Q: Which surface of the target, a bacterial methyltransferase domain-containing protein, does this minibinder cover?

Target: MPLTGRLRNLGYDAFLRVDTGGIVETDIADGCHAATCDYTTVATALQRLEPGPDDVLVDIGCGKGRVVCVAARMQVGRVIGLDLGPAVVRIASDNLQRLRGARSPAEVVLADAVTYDYRDVTCAYLFNPFEHFVLDRVLMKIRDDRAGRPFRCLFLNLSDVQRETFTRHDWLTLTDEGVLTGHRFAQYRSRLA

Starting binder: MSKDEKAERQLRDIVRQAREDYDPEELERRLREIERELTKGADPEERRILREVFEFFLRGLRR

Backbone model:
């Protein structure tokens, strides 16, 4: 990323009173994977997902909480960040407590995406948080918990094998796809009869 | 250390300090100093881009 892009992200952090960049020290071997998308990409993805006052949005694999913080400044019914890392959950929770201009209820939860309770979750944001076999299990859990009620998601940094995994879930329909800042993305929505 | 790397480190320090009880005038002075160093010798288009980025940063520090 060019210097000006990195400086913009730092400026957004400063404006929002948060610290969402960089790598959690315990994830040194996975540094690039732990990095979040830049703020412009996050904002664009959220605009495409369009969470609103009747939505419960979950960020699956929320890291330091950049997406949760940006979404919390929108008019969303509720915003939830999920992560398995205790250190990143603590950092993300602190960011959320310090966040300037929150408009929506938001929280960060230390939780396994495969076992989380999605009954009230209407939409999800994912930035390639796990391998396709975990993705398959998460999608089944969401299907089971939603029990036919509407659901939609945006998956950013989508691999071919993950796209293939989505095709095996016939309760979901591809509604949008493309590239955002070099990341392949897709949107999926629950099928309505 | 390159000029860009030094500036980025200084800006990370400013972001960290902005989360605490900070003096906004001091942080603004430091930010403008970093801008001046980065724009030395820059052509007009580079200078315009840097000005826009730093003005955005300054808005972030203001209460």

A: A mostly helical patch, where target L3, L7, L10, G11 and A14 form a nonpolar strip bordered by arginines. Binder helices 1 and 3 lie against it. The structures, and every verdict on whether binding rises, falls or holds, are computed rather than measured.

Q: What comes of changing the binder's R to D at position 12 and F to V at position 54?

A: The modelled interaction gets weaker. Binder R12 rests on target L10, and binder F54 grazes target L7. Shorter side chains may cover those leucines poorly, but the mutant cannot be placed reliably, so that is an inference.

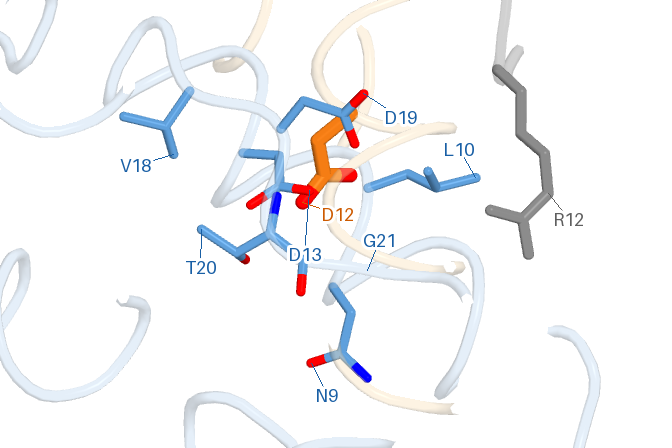
R to D at position 12, overlaid on the earlier pose, with the old side chain gray, the new one orange and target residues, including L10 and D13, blue. These views use one predicted model apiece and draw its polar contacts as dashes; the text goes by what most predictions agree on, which may be fewer bonds.

Q: And F to M at position 54 alone?

A: Predicted binding is about unchanged, and the start remains the running best. The flexible methionine finds no steady partner, and binder L11 loses its contact with target L7, apparently at little cost.

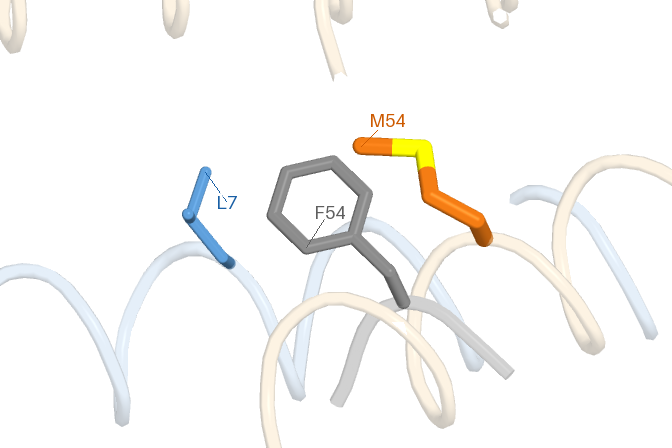
F to M at position 54, beside target L7.

Q: What about G to H at position 60?

A: It is computed to be unfavorable. Binder G60, in helix 3, makes a backbone hydrogen bond to target R100. A ring may be hard to fit where there was no side chain, though the mutant's pose is uncertain.

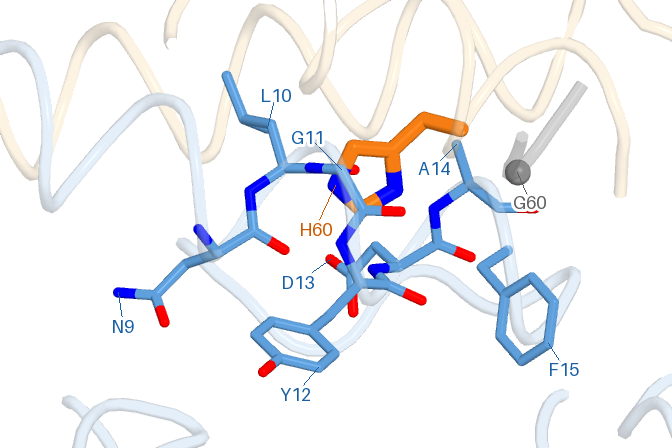
G to H at position 60, overlaid on the earlier pose near target A14 and F15.

Q: How about D to A at position 4 with F to H at position 57?

A: The pair weakens the modelled interaction, and no dependable pose emerges. Binder D4 touches target L3, while binder F57 covers target L10, G11 and A14. Polar histidine plausibly suits that nonpolar patch less well, but neither substitution is tested alone.

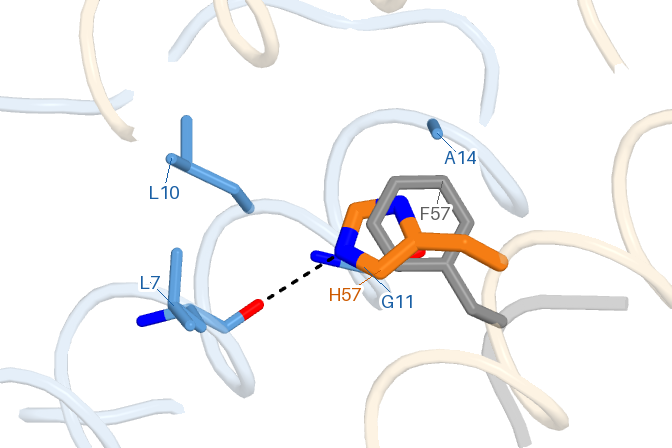
F to H at position 57, with target L7, L10, G11 and A14.

Q: Suppose a mutant has L to E at position 11, E to R at position 20, E to Q at position 52 and R to Y at position 59?

A: That set is computed to be unfavorable. Binder L11 sits against target L7, whereas the other three only skim the target. A charge beside a leucine is one possible cause, but the new contacts are unresolved.

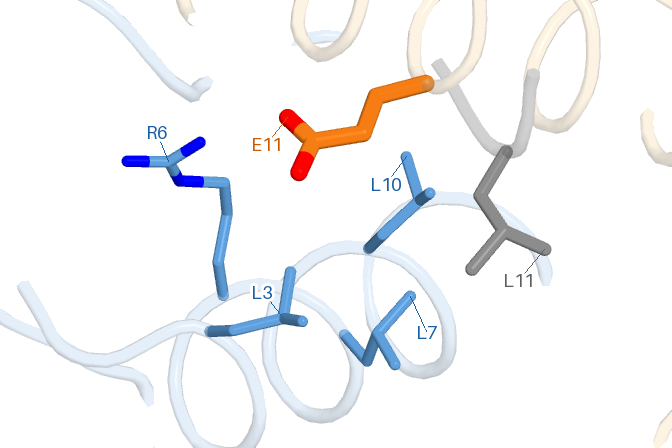
L to E at position 11, near target L7 and L10.

Q: What does K to R at position 6 do?

A: The modelled interaction gets stronger, making this the running best. Neither side chain at this helix 1 position holds a steady contact with the target, so the contacts do not explain the gain.

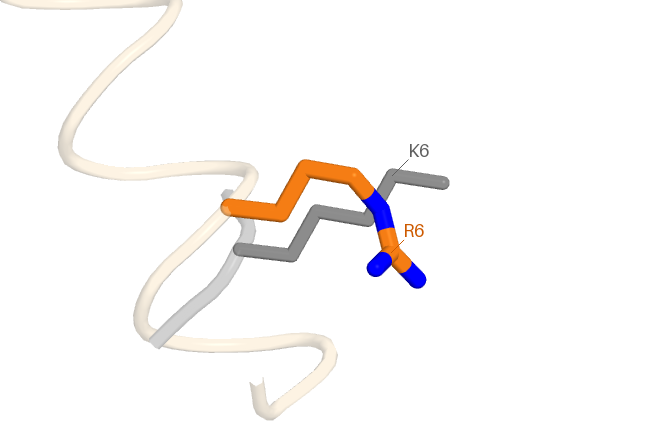
K to R at position 6, with no target residue close enough to show.

Q: On that background, what about D to G at position 21, V to T at position 53, F to L at position 56 and R to Q at position 63?

A: Together they make the modelled interaction much stronger, and all are carried forward. In helix 3, binder T53 meets target L7 and R8 as valine did, now with a hydroxyl. Binder L56 keeps target G11 and Y12 but trades R8 for F15, which binder R59 now contacts too. In the binder's loops, G21 has no steady partner and Q63 only brushes the target, while helix 1 sheds some contacts. Better seating around target F15 may be the reason, though no single substitution can be credited.

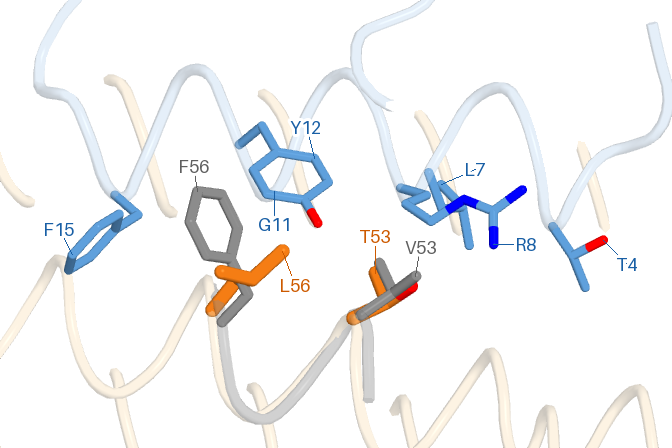
F to L at position 56 and V to T at position 53, with the old binder overlaid on the new pose near target L7, R8, Y12 and F15.

Q: What happens with L to F at position 11, L to Y at position 56, F to W at position 57 and R to I at position 59?

A: The modelled interaction gets much weaker. The original residues all touch the target's strip between L7 and F15. Three become bulkier, which may crowd the target helix, but there is no trustworthy pose to confirm it.

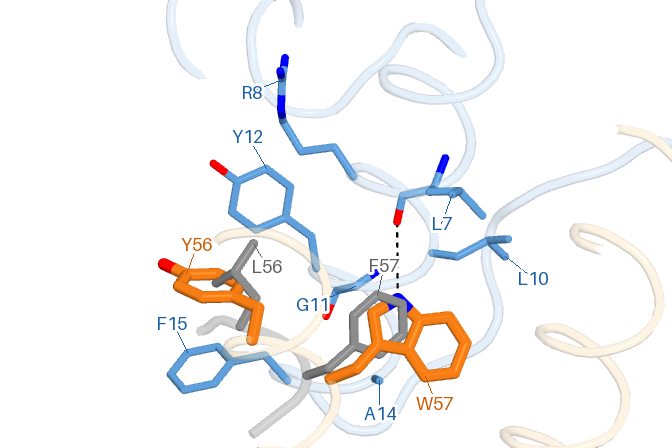
F to W at position 57 and L to Y at position 56, around target G11, Y12 and A14.

Q: And L to I at position 38, I to V at position 49, T to L at position 53 and L to I at position 56?

A: These are computed to be strongly unfavorable, leaving the binder's placement unclear. Binder L38, in helix 2, is marginal here, but I49, T53 and L56 line up along target L7, R8, G11, Y12 and F15. All the replacements are hydrophobic, which suggests that size and branching matter too.

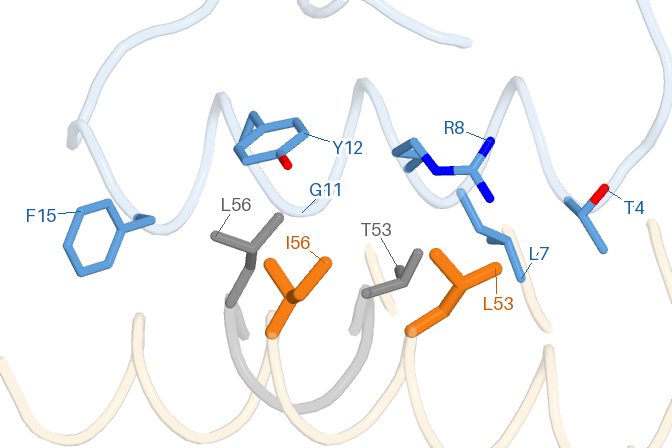
L to I at position 56 and T to L at position 53, facing target L7, R8, Y12 and F15.

Q: What about L to A at position 11, A to S at position 18, R to D at position 59 and G to A at position 60?

A: This mutant is computed to be favorable and becomes the running best. Binder A11 retains only a light touch on target L7, and binder S18, like the alanine before it, has no steady contact. Binder A60 settles onto target A14. Binder D59 keeps the contact with target F15, and its negative charge may suit nearby target R100. Elsewhere, binder L38 reaches target L3, and binder Q63 hydrogen-bonds to the backbone of target F15. The contributions cannot be separated.

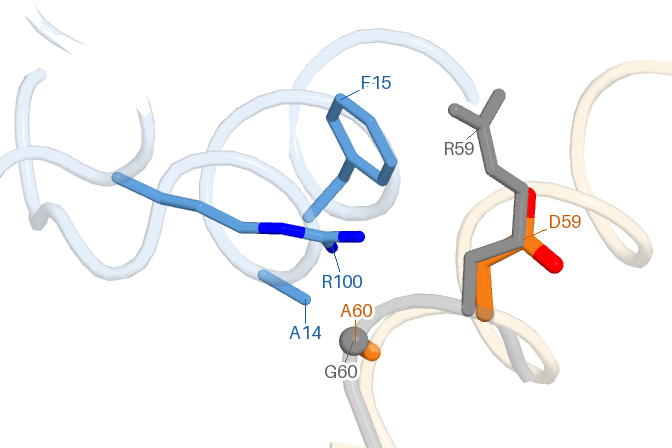
G to A at position 60 and R to D at position 59, with target A14, F15 and R100.

Q: How does L to I at position 56 fare by itself?

A: It weakens the modelled interaction. Isoleucine still meets target G11 and Y12 but misses F15. Although binder A60 picks up that ring, binder I49 and F57 lose target R8 and A14, respectively. Branching nearer the backbone seems to disturb how helix 3 sits.

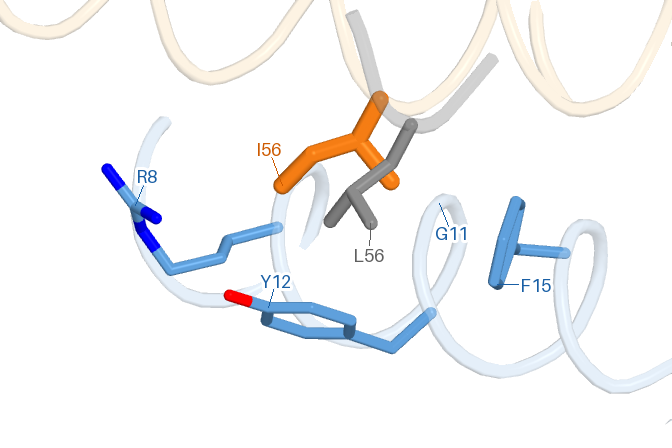
L to I at position 56, beside target G11, Y12 and F15.

Q: And E to R at position 46 with E to A at position 52?

A: The combination is computed to be unfavorable. Binder position 46 touches target T4 either way, but alanine cannot make binder E52's hydrogen bond to target Y12. The packing of helix 3 against target R8 and A14 also thins. Removing two acids and adding a positive charge may also suit this arginine-rich surface poorly.

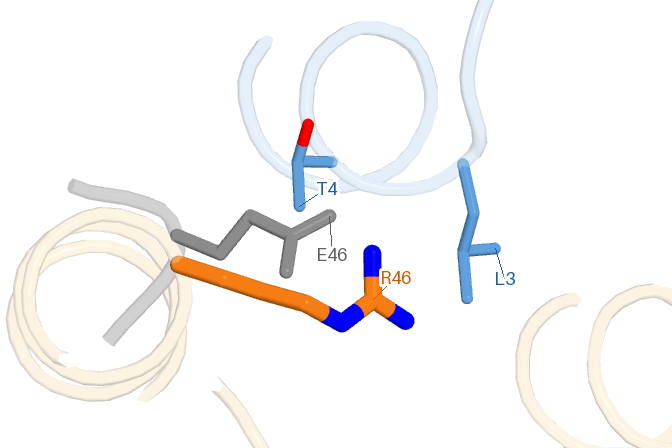
E to R at position 46, near target L3 and T4.

Q: What follows from A to Q at position 11, R to E at position 12, E to D at position 46 and D to Y at position 59?

A: A much weaker modelled interaction, with no clear arrangement of the complex. In the running best, these positions lie by target L7, L10, T4 and F15, respectively. Both mutants with an acid at position 12 fare worse, but each carries other substitutions, so the cause stays open.

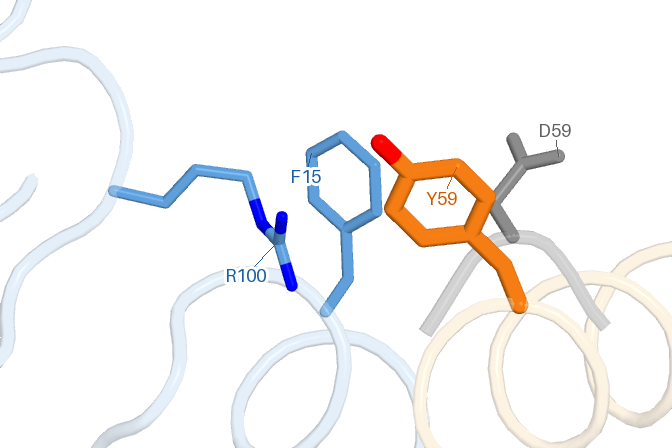
D to Y at position 59, with target F15 and R100.

Q: What about L to Q at position 50?

A: That substitution is computed to be strongly unfavorable. Binder L50 rests against target T4, which glutamine hardly reaches. Binder I49, F57 and Q63 also lose contacts, so the nonpolar leucine may help position all of helix 3.

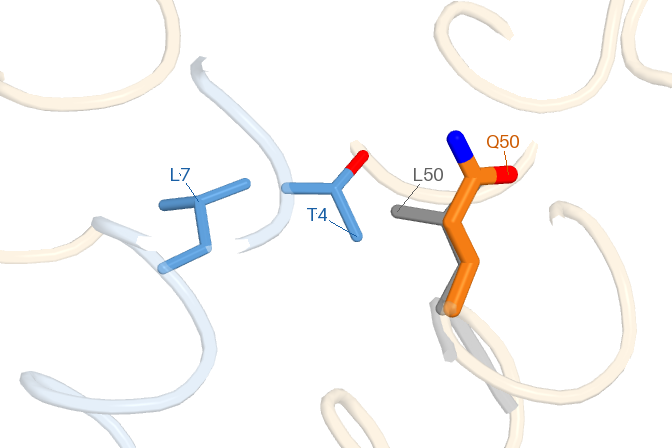
L to Q at position 50, beside target T4 and L7.

Q: And A to F at position 60?

A: The modelled interaction gets weaker. Phenylalanine touches target A14 as alanine does, but binder Q63 loses its hydrogen bond to the backbone of target F15. With the histidine result, this suggests there is room only for a small residue.

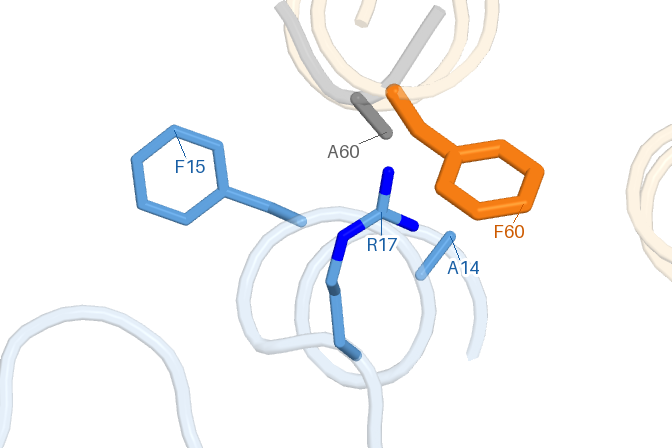
A to F at position 60, near target A14, F15 and R17.

Q: What do E to D at position 5 and E to F at position 8 do?

A: They strengthen the modelled interaction, and both are kept. Binder E8 lies against target R6 and L7, forming a salt bridge with that arginine. Binder F8 instead covers target R6 and L10, while binder D5, at a previously unengaged position, supplies the salt bridge. Helix 1 thus seems to gain nonpolar coverage while keeping a charge pair, although the substitutions are not tested apart. Binder Q63's hydrogen bond to target F15 disappears here too, so its loss need not be decisive.

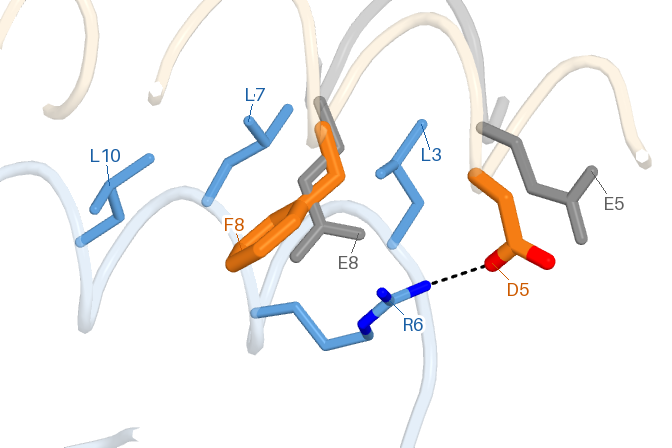
E to F at position 8 and E to D at position 5, with target L3, R6, L7 and L10.

Q: Which design is best overall?

A: That last mutant, whose modelled interaction is much stronger than the start's and whose interface is confidently predicted: MSKDDRAFRQARDIVRQSREGYDPEELERRLREIERELTKGADPEERRILRETFELFLDALRQ

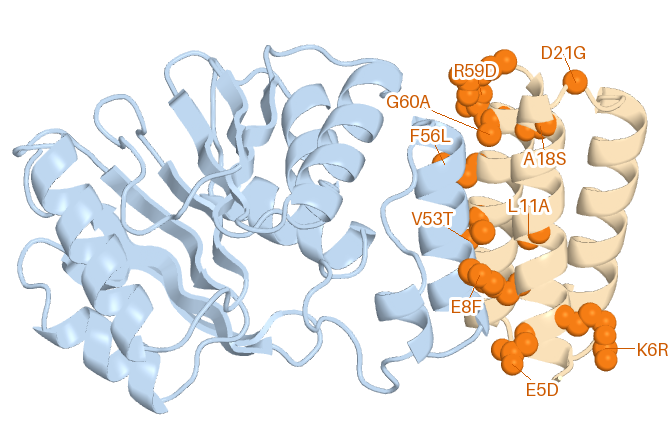
The final complex, with the target pale blue, the binder pale orange and side chains that differ from the start as orange spheres.

Q: So what does this target want from a binder?

A: The predictions favor a closely fitting, largely nonpolar face on helix 3: leucine at position 50 on target T4, leucine at 56 across target G11, Y12 and F15, and a small residue at 60 against target A14. Threonine at 53 and phenylalanine at 57 complete that face, though their support comes from combined substitutions. With the same caution, the predictions favor binder F8 and R12 over target L10, and acids at binder positions 5, 52 and 59 near target R6, Y12 and R100, respectively.

They disfavor glutamine at position 50, isoleucine at 56 and rings at 60, along with combinations that enlarge the central side chains or strip acids from helix 3.